The challenge at this site is to replace water on a mixed surface, where nonpolar side chains lie among charged ones across helices, loops and a short strand. The target is a NADAR domain-containing protein from Clostridium botulinum, possibly a single domain of it, and the binder is a 66-residue minibinder.

Target: MNKNLEKKSKNILKLENLKGLKRIVYKGNYYKFNQNPALKKYLIEAKGLILVETSPYDKIWGIGLSEEDPRAWDSNQWLGTNWLGIVLTRLRDDLIKKEKI

Starting binder: MLTPYEKAEKRAIARAKRAGADRYRLVEWKDADGRTRYRMASKRRNPETGENFLLSRFGSDTEAVQ

Folding the sequences together gives this model.
């Protein structure tokens, strides 16, 4: 049995599912932040910062660590992919571009 | 007696200290139900890479302290 080929196939399917969820999460957050001026300002004012979702329970959207875990400050030690941080970084940059801020 | 904002700020300061953050951010807003909500985020620079992180629970709302 080719375990390397099977593992690669499972990783591809998982990544494709995450891409679909990532689009949904981007769209939902687009409306949330645009419909809430204080949250929108907060996101835009985070320009230049690496956004990190510190959820100890979510290793896909968060890093799998709480903010109190010293590993949260070192991306090489994260237990999750931080897709929410990545999506929100993209949203932040898109909002800045549209607002010319 | 502490106001809801002061309770949220005290909690944010304590969390930032436990996380080793350089500073915190407290954002106040009203949700669709009219409830006051606060979002706390911790800022810290990684001294080895120079990266500036903003740690938060972006995917969840923190209810206002009643």
């Amino acid at each position: 049995m080719n375990k390397n080929l099977e593992k690669k196939s499972k990783n591809i399917l998982k990544l494709e599912n995450l891409k679909g969820l990532k689009r949904i999460v981007y769209k939902g957050n687009y409306y949330k932040f645009n419909q809430n001026p204080a949250l929108k300002k907060y996101l835009i004012e985070a320009k230049g910062l690496i956004l990190v979702e510190t959820s100890p329970y979510d290793k896909i959207w968060g890093i799998g660590l709480s903010e109190e875990d010293p590993r949260a400050w070192d991306s090489n030690q994260w237990l999750g992919t931080n897709w929410l941080g990545i999506v929100l970084t993209r949203l932040r940059d898109d909002l800045i571009k549209k607002e010319k801020i | 007696m502490l106001t809801p904002y002061e309770k949220a700020e005290k909690r944010a300061i304590a969390r930032a200290k436990r996380a080793g953050a350089d500073r915190y951010r407290l954002v106040e807003w009203k949700d669709a139900d009219g409830r006051t909500r606060y979002r706390m985020a911790s800022k810290r620079r990684n001294p080895e890479t120079g990266e500036n992180f903003l740690l938060s629970r972006f995917g969840s709302d923190t209810e206002a302290v009643q």

All structures here are computed, and every binding outcome is a prediction drawn from those modelled complexes. Each design is compared with the working design, the best so far. Initially that is the starting binder, which has no reliable placement on the target.

## Design 1

E28D shortens an acid on the binder's first strand, while E51M and S56Y add nonpolar surface to its third. None of the original residues has a known contact. With these mutations, the binder is predicted to grip more loosely than the working design. Its placement stays uncertain, so contacts offer no explanation.

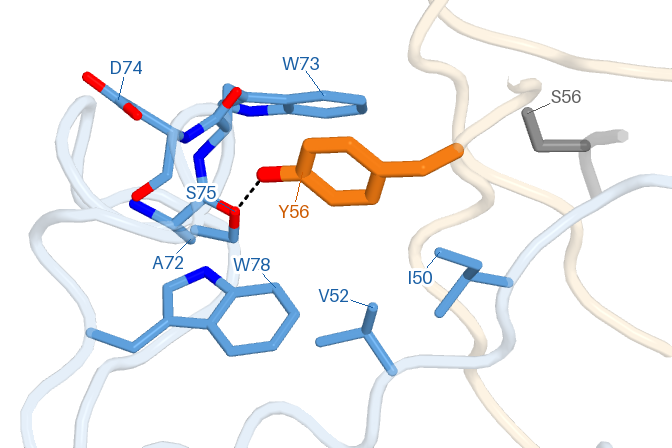
S56Y near target Val52 and Trp73, with the old binder overlaid on the new pose, the old side chain gray, the new one orange and target residues blue. In every panel, a dashed line is a polar contact in that particular model; the text follows the consensus of the predictions, so the two can differ.

## Design 2

K30Y puts a ring on the first strand, and L54Y and L55R replace two third-strand leucines, again without established partners. This variant looks like a worse binder in the model. It also lacks a dependable pose, leaving the cause open.

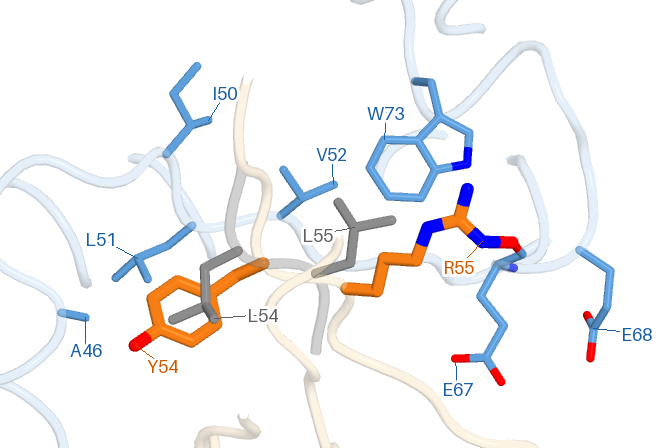
L54Y and L55R near target Leu51, Val52 and Glu67.

## Design 3

M40L and R44N alter the second strand, and R57W a loop, all at positions with no assignable contacts. Predicted binding moves downward. No clear complex emerges to show why.

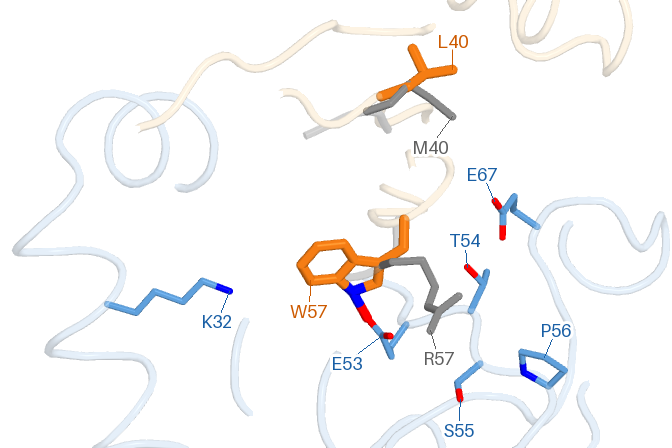
R57W and M40L with target Lys32, Glu53 and Thr54.

## Design 4

R25M exchanges a first-strand arginine, with no defined partner, for an uncharged, flexible side chain. The binder is now expected to grip far more tightly, and this becomes the working design.

A credible complex appears, with Met25 against the target's helical Tyr42 and Glu45. Methionine can probably cover the tyrosine ring without the cost of stripping water from a charge. The binder's third strand pairs with the target's strand, and its first helix reaches target Glu67 and Glu68.

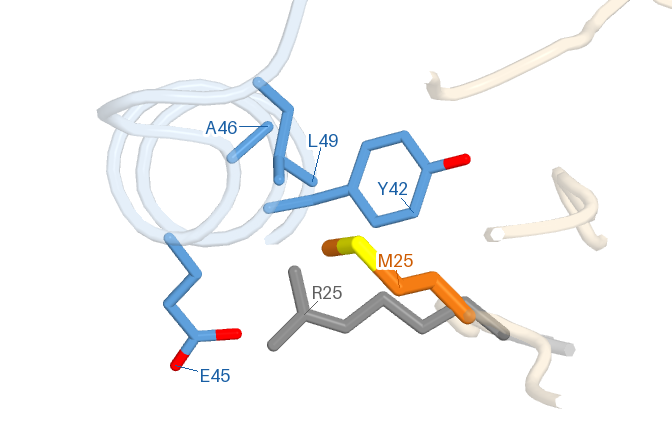
R25M beside target Tyr42, Glu45, Ala46 and Leu49.

## Design 5

N52R changes a third-strand residue that touches target Leu49 and shares a backbone hydrogen bond with Ile50. The variant looks like a weaker binder in the model.

Arginine retains both contacts, and binder Met25 and Val27 gain packing. However, binder Arg15 and Arg18 lose their salt bridges to target Glu67 and Glu68, suggesting an unfavorable shift of the whole binder.

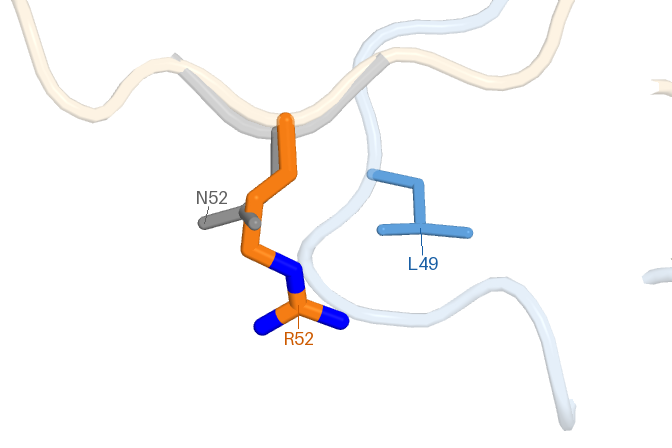
N52R beside target Leu49.

## Design 6

R15S removes the arginine paired with target Glu67. L55Y replaces a leucine nestled among target Val52, Thr54, Glu67 and Trp73, and R57K changes a loop residue that hydrogen-bonds to the backbone of that threonine. Computed binding drops sharply.

The pose becomes unreliable. A lost salt bridge or a crowding ring could be responsible, but the effects cannot be separated.

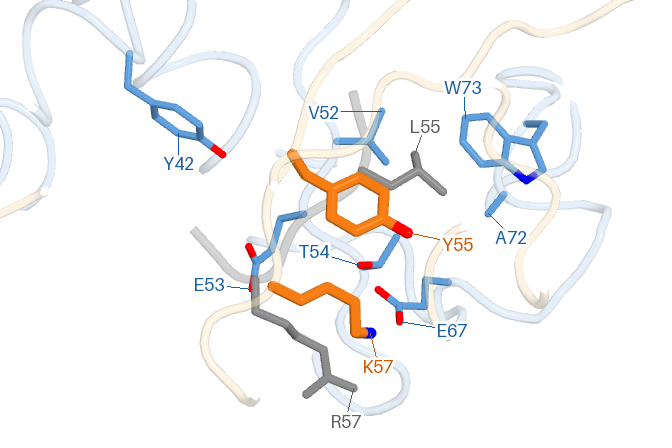
L55Y and R57K overlaid on the earlier pose, near target Val52, Thr54 and Trp73.

## Design 7

V27L enlarges a residue touching target Ala38 and Tyr42, and L55N makes the leucine beside target Val52 polar. F58Y adds a hydroxyl to a ring lying against target Leu51, Val52, Leu84 and Leu88. The predicted grip is far looser.

No trustworthy placement remains. Burying polar groups in these greasy surroundings may be costly, though no mutation is tested alone.

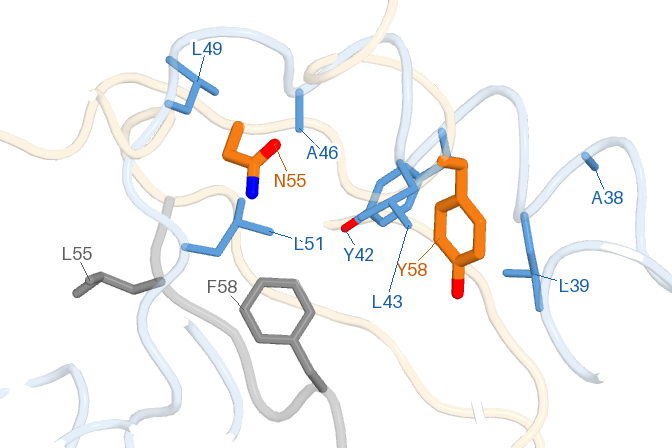
F58Y and L55N overlaid on the earlier pose, with target Leu39, Tyr42 and Leu51.

## Design 8

R39K changes an arginine that rests on target Tyr42 near the like-charged Lys32, and R44E reverses a charge against target Trp73. F53P replaces a ring contacting target Ile50, Val52, Trp73 and Trp78. The model makes this a much worse binder.

It no longer docks convincingly. Proline lacks a backbone NH and may distort the pairing strand, although the other mutations could contribute.

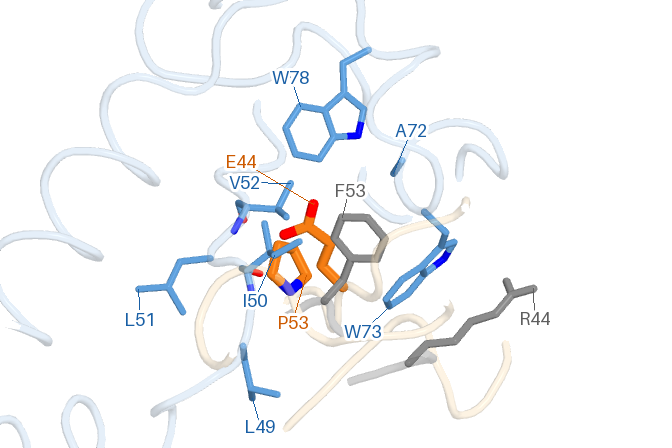
F53P and R44E overlaid on the earlier pose, near target Ile50, Trp73 and Trp78.

## Design 9

E51R reverses a charge against target Ile50. L54A trims a leucine touching target Leu49 and Leu51, and S56V replaces a serine; the backbones of these two bond to the target between Ile50 and Thr54. Predicted binding falls steeply.

The pose is lost, perhaps because the strand pairing depends on the side chains around it.

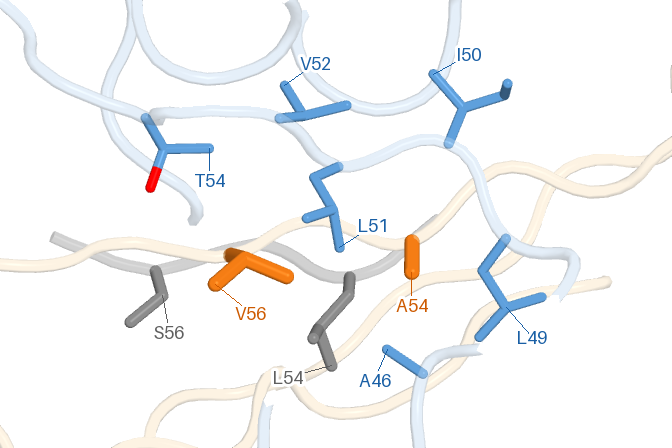
L54A and S56V near target Leu49, Leu51, Val52 and Thr54.

## Design 10

L55M alone changes the leucine among target Val52, Thr54, Glu67 and Trp73. The binder is expected to grip about as tightly as the working design, which stays unchanged.

Methionine keeps these neighbors and reaches target Ala72, while binder Glu51 approaches the like-charged target Asp74. The spot appears to accept different aliphatic shapes.

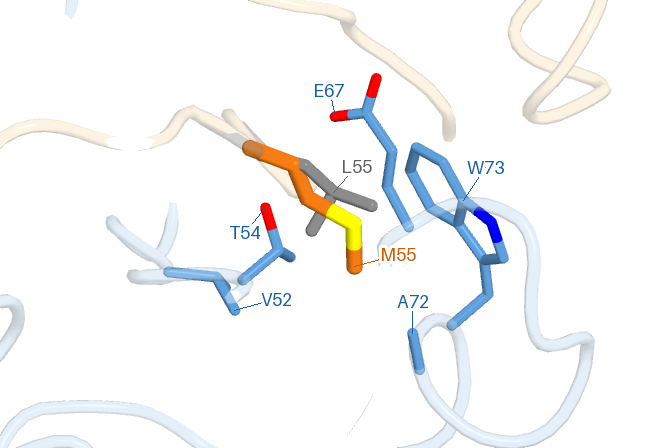
L55M among target Val52, Thr54, Glu67, Ala72 and Trp73.

## Design 11

A19F enlarges a first-helix alanine that touches target Glu67 and hydrogen-bonds through its backbone to Trp73. This variant looks far weaker in the model.

The ring contacts target Glu67 and Glu68, but the hydrogen bond disappears. Binder Ala41 gains packing, while Arg18 and Phe58 lose some. The bulk probably prevents the helix from sitting close.

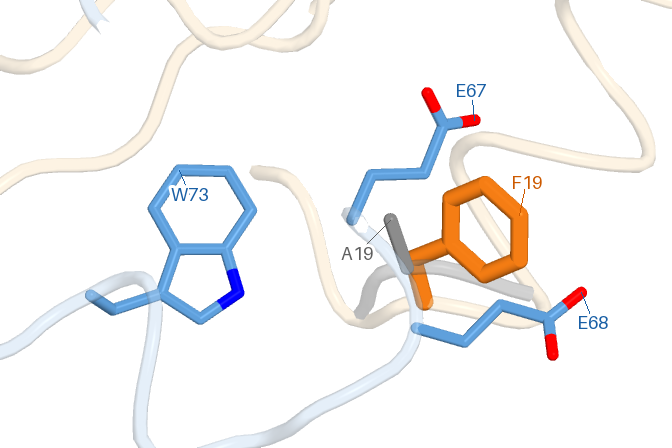
A19F beside target Glu67, Glu68 and Trp73.

## Design 12

L54S changes only the leucine that lies on target Leu49 and Leu51 and pairs with the backbone of Ile50 and Val52. Computed binding moves far downward.

The binder has no dependable pose. Serine could make the same backbone bonds, so the missing nonpolar side chain is the likely cause, consistent with the earlier design containing L54A.

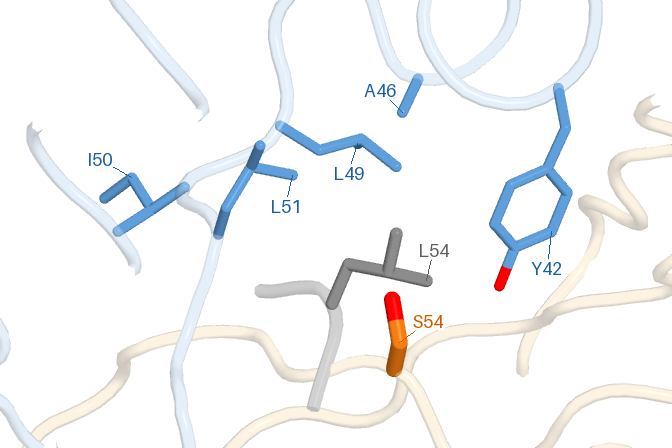
L54S overlaid on the earlier pose, near target Leu49, Ile50 and Leu51.

## Design 13

A21N replaces a loop alanine resting on target Trp73. The binder is predicted to hold on more loosely.

Asparagine finds no lasting partner, and the distant changes seen with N52R recur, including the loss of the salt bridges to target Glu67 and Glu68. A larger, polar group may fit poorly against the tryptophan.

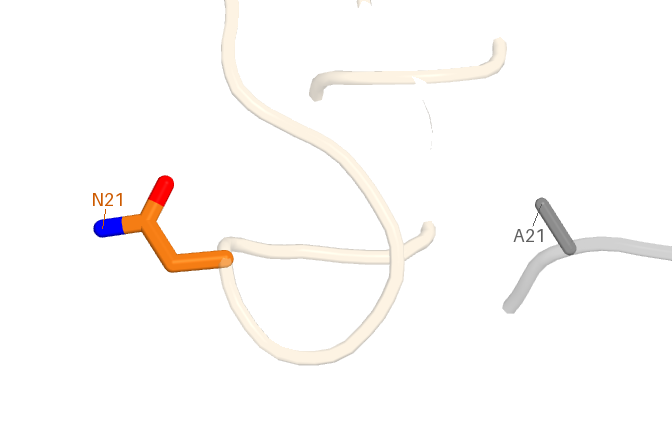
A21N, with the old binder overlaid on the new pose and no target residue close enough to draw.

## Design 14

F53W enlarges the ring against target Ile50, Val52, Trp73 and Trp78. The variant looks like a much poorer binder in the model.

Tryptophan keeps those neighbors, but binder Phe58 leaves target Leu84, and binder Asp61 loses its salt bridge to target Lys32. Extra bulk may lever the far end of the interface away.

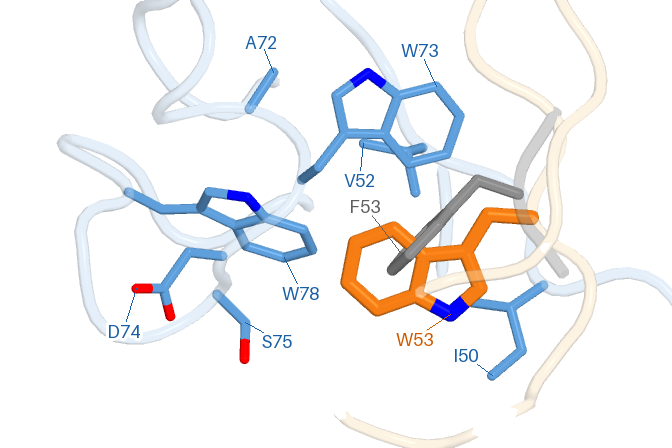
F53W among target Ile50, Val52, Trp73 and Trp78.

## Design 15

V27T adds a hydroxyl beside target Ala38 and Tyr42, N52K adds a charge beside Leu49, and L55I reshapes the leucine near Val52 and Trp73. Predicted binding moves neither up nor down, and the mutations are not kept.

Binder Thr27 loses target Ala38, Lys52 preserves the asparagine's contacts, and Ile55 adds target Ala72. Each may be tolerated, or gains may offset losses.

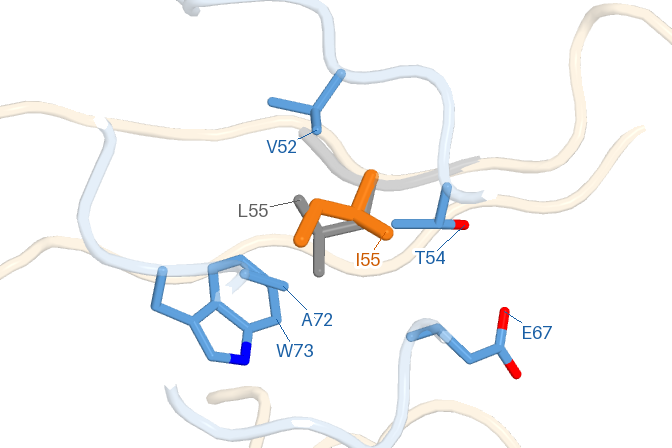
L55I among target Val52, Thr54, Ala72 and Trp73.

## Design 16

W29Y shrinks a ring on target Asn36 and Leu39, and K43I removes a charge beside Leu49. F53I shrinks the residue touching target Ile50, Val52, Trp73 and Trp78. The binder is expected to grip more tightly, and all three mutations are carried forward.

Tyr29 and Ile43 keep their predecessors' partners, Ile53 touches only target Trp73, and binder Leu55 gains target Ala72. Isoleucine may suit the leucine neighbor better than lysine does, and smaller residues may allow closer seating, but none can be credited individually.

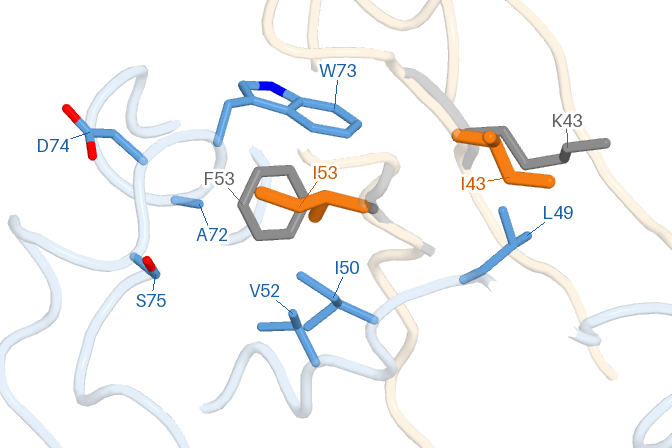
F53I and K43I near target Leu49, Ile50, Val52 and Trp73.

## What the target wants

The best design overall combines R25M, W29Y, K43I and F53I. It has a confidently modelled interface and is predicted to bind far better than the start.

Final binder: MLTPYEKAEKRAIARAKRAGADRYMLVEYKDADGRTRYRMASIRRNPETGENILLSRFGSDTEAVQ

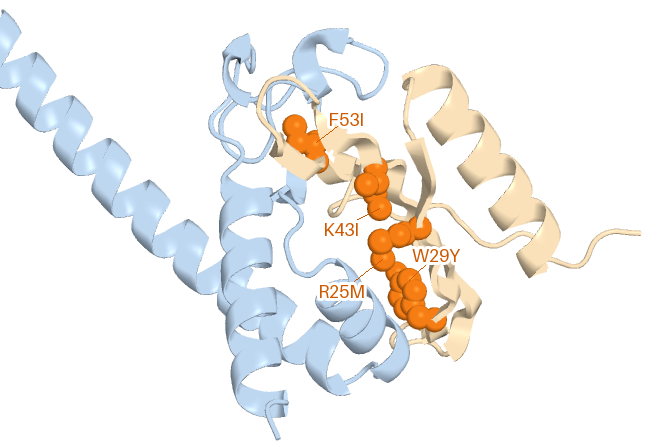
The final complex, with the target pale blue, the binder pale orange and the mutated side chains as orange spheres.

The predictions favor a binder strand whose residues 52, 54 and 56 pair with the target backbone from Ile50 to Thr54, supported by nonpolar packing. The clearest side-chain preferences are methionine over arginine at binder position 25, against target Tyr42, and leucine at 54, over target Leu49 and Leu51. Position 55 accepts a medium-sized aliphatic residue, and the best design keeps Phe58 against the target's leucine cluster.

Around target Trp73, the models favor restraint: alanine at binder positions 19 and 21, and nothing larger than phenylalanine at 53. Salt bridges from binder Arg15, Arg18 and Asp61 to target Glu67, Glu68 and Lys32 seem worth preserving, since several weaker designs lose some of them. The predictions argue against arginine at 52, a small polar residue at 54, and added bulk that keeps a local contact while disturbing distant ones.